The target is a bacterial HEAT repeat domain-containing protein. Its site is formed mainly by helices, with a few loop residues, and mixes aliphatic side chains with acidic and basic ones.

Target sequence: MIGSADEFVTLRSSGDPAEYRRAAHEEAPLAVWLAVIDGHPEYRKWVAHNKTVPLEVLDLLAGDEDAIVRLRVAGKRKVSDRILRRLADDSHESVRMRVARHRNASRETLRLLEQDSWDEVRKVVRDRLTD

Starting antibody Fv: VH: QVQLVQSGAEVKKPGASVKVSCKASGYTFSLRYFHWVRQAPGQGLEWMGEIRFLLNYTNYNEKFNTRVTMTRDTSTSTVYMELSSLRSEDTAVYYCVLGEFIENTIIFAYWGQGTTVTVSS VL: DIQLTQSPSFLSASVGDRVTITCSASTSVSYIEWYQQKPGKAPKLLIYTTSNLQSGVPSRFSGSGSGTEFTLTISSLQPEDFATYYCHQGWTKNYTFGQGTKLEIK

Predicted complex (target, then binder):
Amino acid sequence: MIGSADEFVTLRSSGDPAEYRRAAHEEAPLAVWLAVIDGHPEYRKWVAHNKTVPLEVLDLLAGDEDAIVRLRVAGKRKVSDRILRRLADDSHESVRMRVARHRNASRETLRLLEQDSWDEVRKVVRDRLTD
Amino acid sequence: QVQLVQSGAEVKKPGASVKVSCKASGYTFSLRYFHWVRQAPGQGLEWMGEIRFLLNYTNYNEKFNTRVTMTRDTSTSTVYMELSSLRSEDTAVYYCVLGEFIENTIIFAYWGQGTTVTVSS
Amino acid sequence: DIQLTQSPSFLSASVGDRVTITCSASTSVSYIEWYQQKPGKAPKLLIYTTSNLQSGVPSRFSGSGSGTEFTLTISSLQPEDFATYYCHQGWTKNYTFGQGTKLEIK
């Protein structure tokens, strides 16, 4: 278990595969994730990358100002339809494309994208809604 | 125990601005959105917007988008809502609300006491 | 934008009555919440995610529904249940409340 924000940052920034694998796979207390998000904004995408990070933390990061962070959230297999729904009107088209392709996006969420400004998003959504 | 304490009642003239404060205590709220909800006399509840405390992210009801600003001060655990270009229909009780994450949804778990804003000529 | 329309807007009922309030959404939502508000007080959560009772809420309250139609039921009305009830959705970024249902004693 990762015990501090500094430990997470050290593990993630390590050249040792065993250490940055720990950063990707180990649990941490909620307070540790929050401390990384507050004190190490460049590592927020790596918080989203961690396989154990709680949905509540992913919900927080879905509102991040950095589109790369939001894109990472949209790519997580475990994100709920609620998070995807909030990302369905994201300003960044690549985030909306991730929503359109996501397995957990409900039909209702996909319908939010039927009139998307990007024609590739519309195609993906319409194909999924006809299946 | 979570407590949300709002600033006191305000009387304003049309065209003025009002800034309501909400100080949070007794709980960590860094994961939560603070929401502002208003209620005109004898009317229903109206959601005005939200601010993510940790990330300073805001999302406003489009009805208010050009007139509302929400800010926060992390050092004092305080959020603010400012409404400009006040009109008589802005007379209401303004509630500060703390969202809580439960079963993949955010519920309005904790409410401030409300701040009465009266807009009259 | 999702609009929530409650029915009825006003309801007069007696202690012991079964009361049903409906909430209709302008488009499908996954869940809604129900709030109770007494005069001069902030609203209080009753039901979250459509059908789950909040801690401390009596079992006479229940919620159901899906898609665009949701209901709040009070199986046997008590004196303390006379209040205004609101449905609420946070399905999209534009959170909305229903217009409210005032439940009065008669």
């Amino acid at each position: 278990m990762i015990g501090s924000a500094d430990e997470f940052v050290t593990l993630r920034s390590s050249g040792d595969p065993a250490e940055y694998r720990r950063a990707a796979h180990e649990e941490a207390p909620l307070a540790v994730w929050l401390a990384v998000i507050d004190g190490h904004p460049e590592y927020r995408k790596w918080v989203a990358h961690n396989k154990t990070v709680p949905l509540e933390v992913l919900d927080l990061l879905a509102g991040d100002e950095d589109a790369i962070v939001r894109l990472r959230v949209a790519g997580k297999r475990k994100v709920s339809d609620r998070i995807l729904r909030r990302l369905a009107d994201d300003s960044h088209e690549s985030v909306r494309m991730r929503v359109a392709r996501h397995r957990n996006a409900s039909r209702e969420t996909l319908r939010l994208l039927e009139q998307d400004s990007w024609d590739e998003v519309r195609k993906v959504v319409r194909d999924r809604l006809t299946d | 125990q979570v407590q949300l304490v709002q600033s006191g009642a305000e009387v304003k003239k049309p065209g003025a601005s009002v800034k309501v404060s909400c100080k949070a205590s007794g709980y960590t709220f860094s994961l939560r959105y603070f929401h502002w909800v208003r209620q005109a006399p004898g009317q229903g509840l109206e959601w005005m917007g939200e601010i993510r405390f940790l990330l300073n992210y805001t999302n406003y009801n489009e009805k208010f988008n050009t007139r509302v600003t929400m800010t926060r001060d992390t050092s004092t655990s305080t959020v603010y809502m400012e409404l400009s270009s006040l009109r008589s229909e802005d007379t209401a009780v303004y509630y500060c609300v703390l969202g809580e994450f439960i079963e993949n949804t955010i519920i309005f778990a904790y409410w401030g006491q409300g701040t009465t804003v009266t807009v009259s000529s | 934008d999702i609009q929530l329309t409650q029915s009825p807007s006003f309801l007069s009922a007696s202690v012991g009555d079964r009361v049903t309030i409906t909430c209709s959404a302008s488009t499908s939502v996954s869940y809604i919440e129900w709030y109770q508000q007494k005069p001069g007080k902030a609203p209080k959560l009753l039901i979250y995610t459509t059908s789950n009772l909040q801690s401390g809420v009596p079992s006479r309250f229940s919620g159901s529904g899906s898609g665009t139609e949701f209901t709040l039921t009070i199986s046997s009305l008590q004196p303390e249940d006379f209040a205004t009830y609101y449905c609420h959705q946070g399905w999209t970024k534009n959170y909305t409340f229903g217009q409210g249902t005032k439940l009065e004693i008669k």

Residues are numbered sequentially along each chain rather than by an antibody convention. All complex structures are predictions, and the effects on binding are computed from them rather than measured.

In the starting model, the heavy chain covers target Ile37, Asp38 and the stretch from Leu55 to Asp64, and also reaches Arg82 and Arg86. The light chain, chiefly through CDR-L3, meets target Asp81, Arg82, Arg85, Arg86, Asp89 and Glu108.

## Design 1: light-chain Trp91

Changing light-chain tryptophan 91 to arginine makes predicted binding far weaker than in the starting design. The CDR-L3 tryptophan rests against target Asp81, Arg85 and Glu108 and makes a backbone hydrogen bond to Arg85. With arginine, the antibody cannot be placed reliably. Although acidic residues are nearby, losing the broad ring and adding a positive charge beside target Arg85 probably outweigh any attraction to them. The starting design remains the current lead.

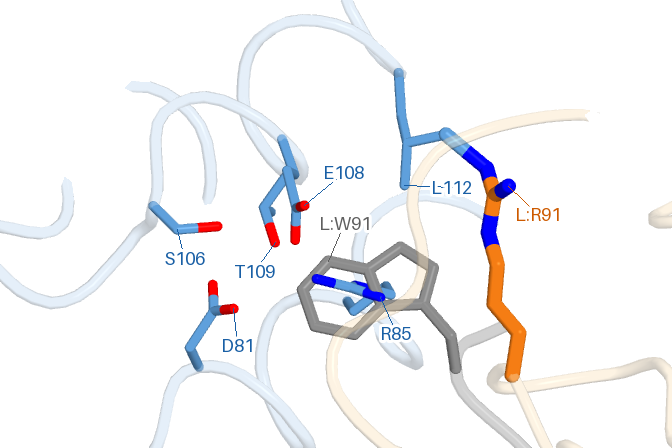
Light-chain tryptophan 91 to arginine near target Asp81, Arg85 and Glu108, with the old side chain gray, the new one orange and target residues blue. These views use one predicted model apiece and draw its polar contacts as dashes; some don't hold up in repeat predictions, and the text doesn't count them.

## Design 2: heavy-chain Phe101

The replacement of heavy-chain phenylalanine 101 to lysine is computed to be strongly unfavorable and is not kept. This CDR-H3 ring lies across target Leu55, Glu56 and Asp59. Lysine could in principle pair with either acid, but the model finds no dependable binding orientation, suggesting that the patch needs a flat nonpolar partner more than a countercharge.

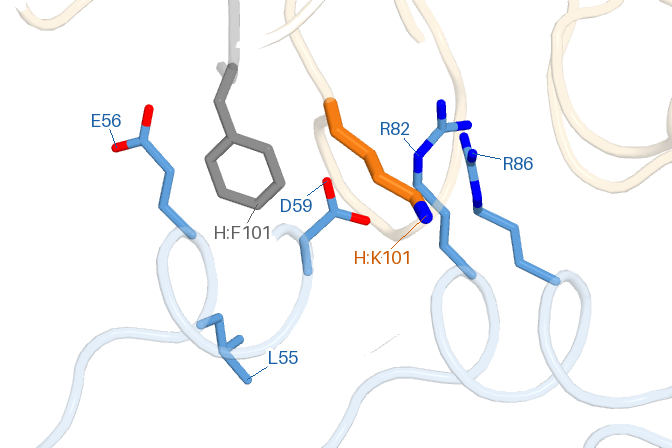
Heavy-chain phenylalanine 101 to lysine, overlaid on the earlier pose, with target Leu55, Glu56 and Asp59.

## Design 3: light-chain Lys93

With light-chain lysine 93 to proline, the design ranks far below the current lead and is set aside. The lysine contacts target Arg86 and forms a salt bridge with Asp89, whereas the variant's placement is uncertain. Proline removes the charge and restricts the backbone, either of which could disrupt the fit of CDR-L3.

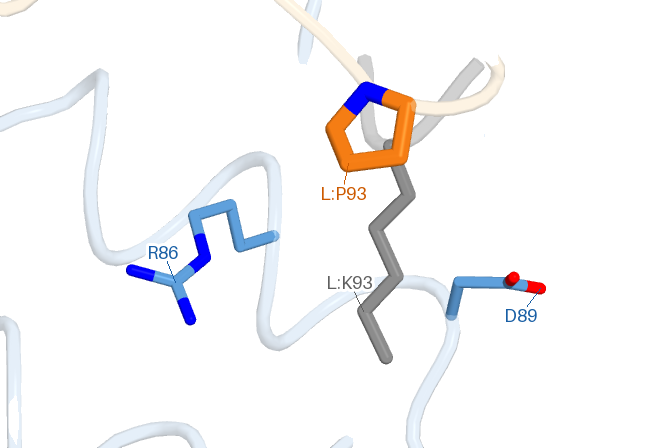
Light-chain lysine 93 to proline beside target Arg86 and Asp89.

## Design 4: light-chain Ser28

Predicted binding is essentially unchanged by light-chain serine 28 to threonine. Both small hydroxyl residues sit against target Glu108 from CDR-L1. Elsewhere, heavy-chain Phe101 loses contact with target Leu55, light-chain Trp91 with target Asp81, and light-chain Gly90 with target Arg82, at no evident net cost. The starting design is retained.

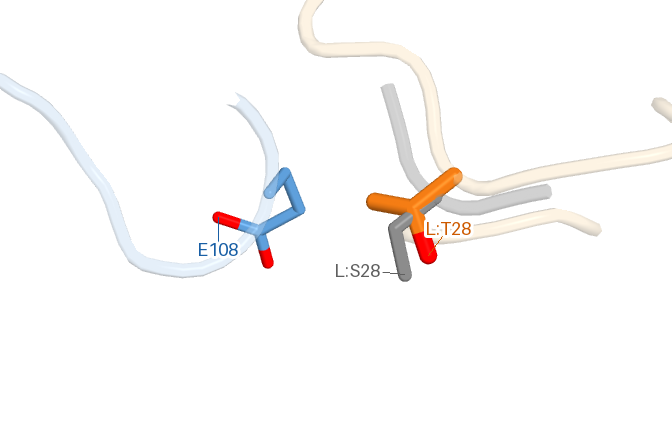
Light-chain serine 28 to threonine beside target Glu108.

## Design 5: heavy-chain Ile102 and light-chain Gly90

Together, heavy-chain isoleucine 102 to valine and light-chain glycine 90 to serine improve predicted binding. Neither residue at heavy-chain position 102 touches the target consistently. Light-chain Gly90 makes a backbone hydrogen bond to target Arg82, which the serine only grazes in this model, and heavy-chain Arg52 loses its salt bridge to target Asp59. These contacts do not explain the gain, and neither replacement can be credited alone. Both enter the current lead.

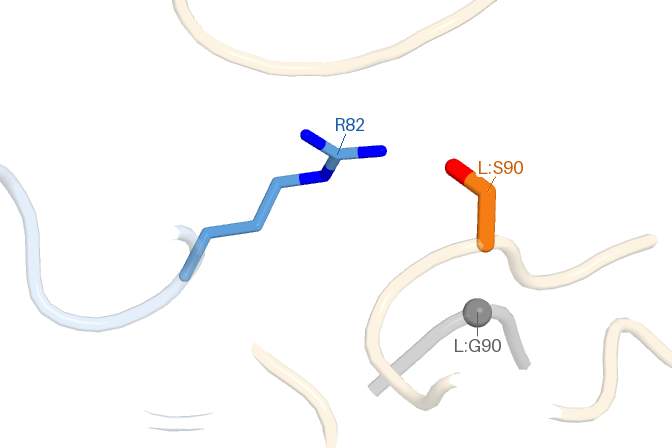
Light-chain glycine 90 to serine beside target Arg82.

## Design 6: heavy-chain Ile106

Changing heavy-chain isoleucine 106 to serine is expected to hurt binding severely. The isoleucine only brushes target Asp59 and Arg82, yet the serine variant yields no reliable complex. The larger hydrophobic side chain may support the shape of CDR-H3, and it stays in the current lead.

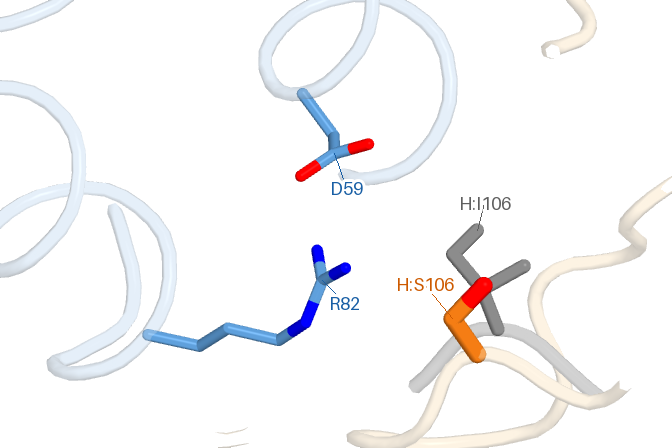
Heavy-chain isoleucine 106 to serine, overlaid on the earlier pose, with target Asp59 and Arg82.

## Design 7: light-chain Thr92

The design carrying light-chain threonine 92 to serine ranks higher and becomes the current lead. Threonine has only marginal contact with target Arg85 and Arg86, while serine makes a backbone hydrogen bond to Arg86. Heavy-chain Asn104 also gains contact with target Leu55. Removing the branching methyl group may let the CDR-L3 backbone settle closer to the target's arginines.

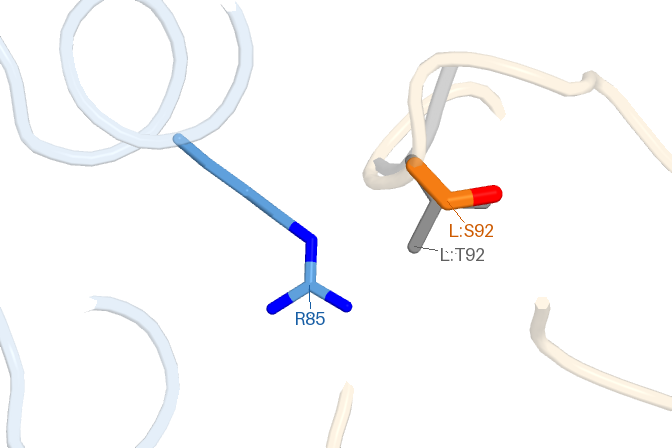
Light-chain threonine 92 to serine beside target Arg85.

## Design 8: heavy-chain Leu54

Predicted binding is reduced by heavy-chain leucine 54 to methionine, so leucine is kept. Both side chains reach from CDR-H2 to target Leu34, Ile37 and Asp38, but the backbone hydrogen bond to target Arg44 disappears. Heavy-chain Asn104 also leaves target Leu55, although light-chain Tyr95 gains a hydrogen bond to target Arg86. The longer, more flexible methionine may seat the loop less well.

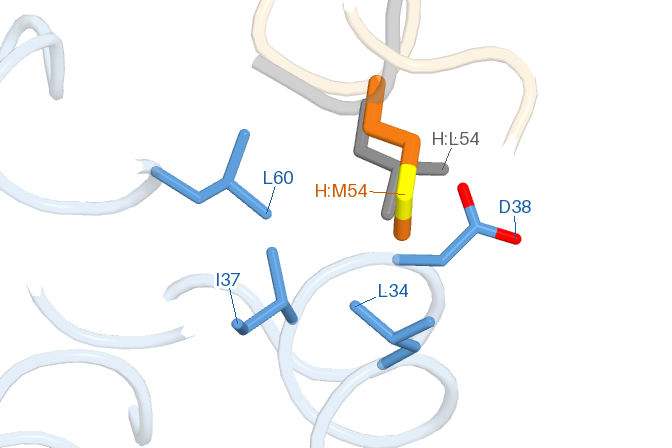
Heavy-chain leucine 54 to methionine near target Leu34, Ile37, Asp38 and Leu60.

## Design 9: heavy-chain Asn104

Heavy-chain asparagine 104 to aspartate is computed to be favorable and is carried into the current lead. Aspartate preserves the contact with target Leu55 and the hydrogen bond to Ser80, and now also lies against Arg82. Heavy-chain Phe29 gains contact with target Leu34. A negative charge on a side chain of nearly the same shape plausibly suits the neighboring arginine, although no salt bridge is modelled.

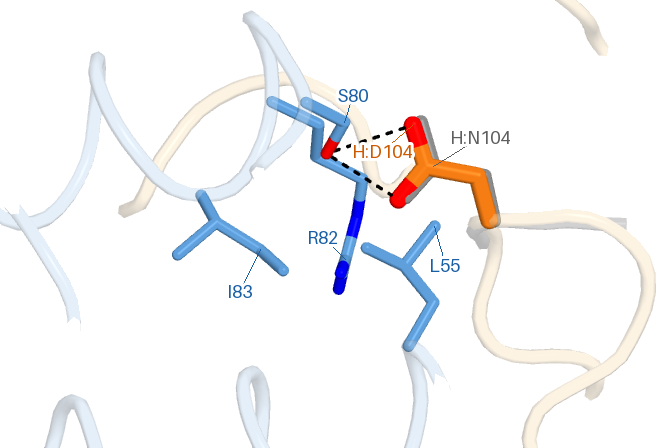
Heavy-chain asparagine 104 to aspartate among target Leu55, Ser80, Arg82 and Ile83.

## Design 10: heavy-chain Arg32

Changing heavy-chain arginine 32 to glutamate sharply reduces predicted binding. The CDR-H1 arginine lies along target Leu34 and Leu60 and forms a salt bridge with Glu56. Glutamate keeps only the Leu60 contact, and heavy-chain Arg52 loses its hydrogen bond to that residue's backbone. The charge reversal probably turns attraction to target Glu56 into repulsion. Arginine is retained.

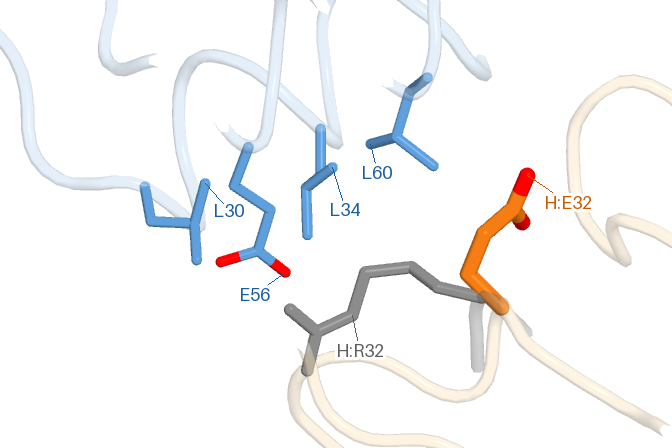
Heavy-chain arginine 32 to glutamate near target Leu34, Glu56 and Leu60.

## Design 11: heavy-chain Asp104 and light-chain Lys93

Combining heavy-chain aspartate 104 to leucine with light-chain lysine 93 to arginine gives a design that ranks much lower, and neither replacement is kept. The leucine cannot hydrogen-bond to target Ser80 through its side chain and scarcely reaches Leu55 and Arg82. The arginine maintains the salt bridge to target Asp89, adding packing there and a hydrogen bond to the Arg86 backbone.

Elsewhere, heavy-chain Leu31 gains contact with target Leu34 and Leu60, and heavy-chain Ile106 with target Arg82. However, heavy-chain Phe29 and Arg32 leave target Leu34, and the Arg32 salt bridge to target Glu56 breaks. The local losses make the leucine a plausible cause, but the two effects cannot be separated.

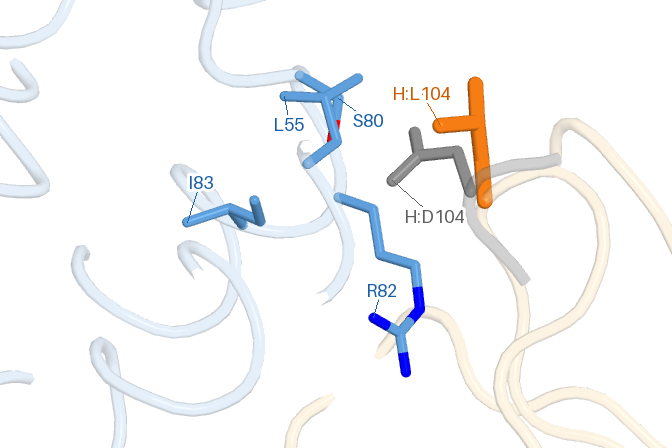
Heavy-chain aspartate 104 to leucine among target Leu55, Ser80, Arg82 and Ile83.

## Design 12: heavy-chain Asp104

Predicted binding is far weaker with heavy-chain aspartate 104 to glycine, and the current lead stands. Glycine gives up the hydrogen bond to target Ser80 and the packing with Leu55, leaving a faint contact with Arg82. Across the residues tried here, the pattern suggests a need for a short, hydrogen-bonding side chain, preferably an acidic one.

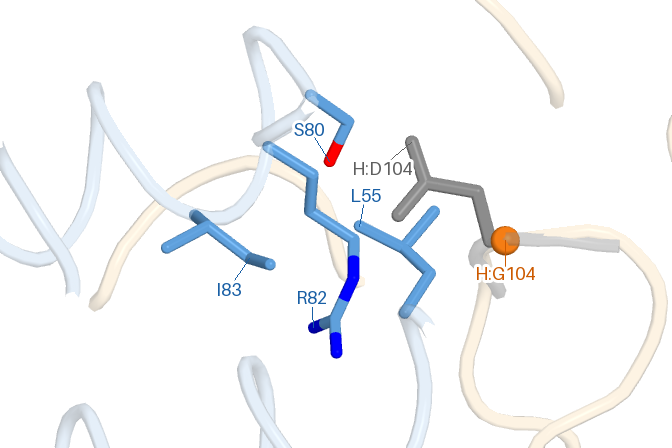
Heavy-chain aspartate 104 to glycine among target Leu55, Ser80, Arg82 and Ile83.

## Design 13: heavy-chain Tyr33

Heavy-chain tyrosine 33 to tryptophan is expected to hurt binding greatly and is not adopted. The CDR-H1 tyrosine hydrogen-bonds to target Asp59 and rests on Leu60, whereas tryptophan hardly engages either. Heavy-chain Asp104 also loses contact with target Leu55. The bulkier indole lacks a hydroxyl and apparently cannot reproduce the tyrosine's geometry.

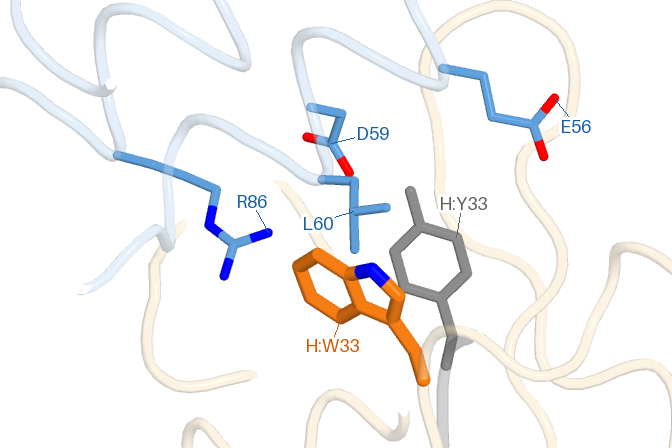
Heavy-chain tyrosine 33 to tryptophan near target Glu56, Asp59, Leu60 and Arg86.

## Design 14: heavy-chain Arg32 and Leu54

With heavy-chain arginine 32 to asparagine and leucine 54 to isoleucine, the design ranks lower than the current lead. Asparagine has no persistent target contact, forfeiting the Glu56 salt bridge and the packing with Leu34 and Leu60. Isoleucine stays against target Asp38 but trades Leu34 for Ile37, and heavy-chain Tyr33 loses its packing with target Leu60. A cost from removing the arginine would agree with design 10, though the isoleucine's share is unknown. Neither replacement is carried forward.

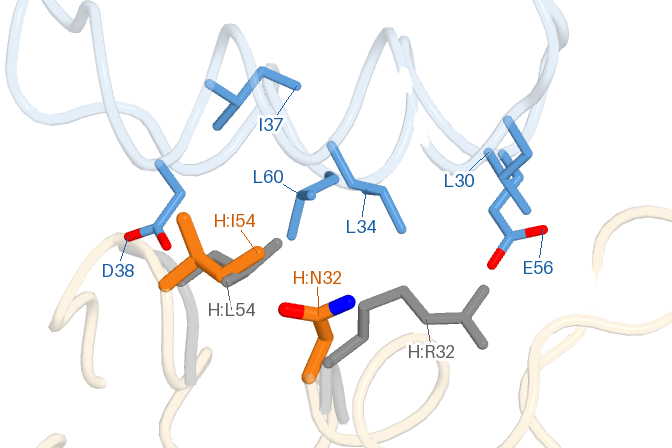
Heavy-chain arginine 32 to asparagine and leucine 54 to isoleucine near target Leu34, Ile37, Asp38, Glu56 and Leu60.

## The resulting interface

Design 9 is the best overall, with much stronger predicted binding than the start. It carries heavy-chain isoleucine 102 to valine and asparagine 104 to aspartate, with light-chain glycine 90 to serine and threonine 92 to serine.

Final Fv sequence: VH: QVQLVQSGAEVKKPGASVKVSCKASGYTFSLRYFHWVRQAPGQGLEWMGEIRFLLNYTNYNEKFNTRVTMTRDTSTSTVYMELSSLRSEDTAVYYCVLGEFVEDTIIFAYWGQGTTVTVSS VL: DIQLTQSPSFLSASVGDRVTITCSASTSVSYIEWYQQKPGKAPKLLIYTTSNLQSGVPSRFSGSGSGTEFTLTISSLQPEDFATYYCHQSWSKNYTFGQGTKLEIK

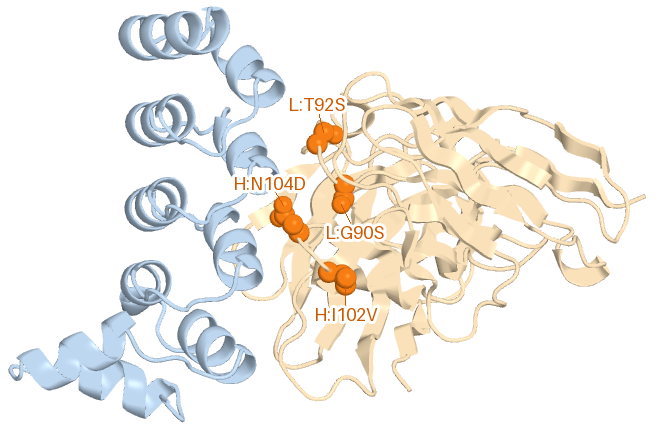
The whole final complex, with the target pale blue, the binder pale orange and side chains that differ from the start as orange spheres.

On the heavy chain, the predictions favor Arg32 opposite target Glu56, Tyr33 hydrogen-bonded to target Asp59, and the short, acidic Asp104 beside target Ser80 and Arg82. They also favor nonpolar packing, with heavy-chain Phe101 over target Leu55, Glu56 and Asp59, and heavy-chain Leu54 against target Leu34 and Asp38. Hydrophobic bulk at heavy-chain position 106 appears important despite little direct contact.

On the light chain, the predictions favor a CDR-L3 whose backbone, at positions 90 to 92, hydrogen-bonds to target Arg82 and Arg86. In that loop, small serines flank the aromatic Trp91, which lies against target Arg82 and Arg85, while light-chain Lys93 pairs with target Asp89.

The models argue against putting positive charges in place of heavy-chain Phe101 or light-chain Trp91, or proline at light-chain position 93. On the heavy chain, they also disfavor reversing the charge of Arg32, enlarging Tyr33, lengthening Leu54 and removing the polar side chain at position 104. The predicted gains all come from small changes that leave the aromatic and charged anchor residues in place.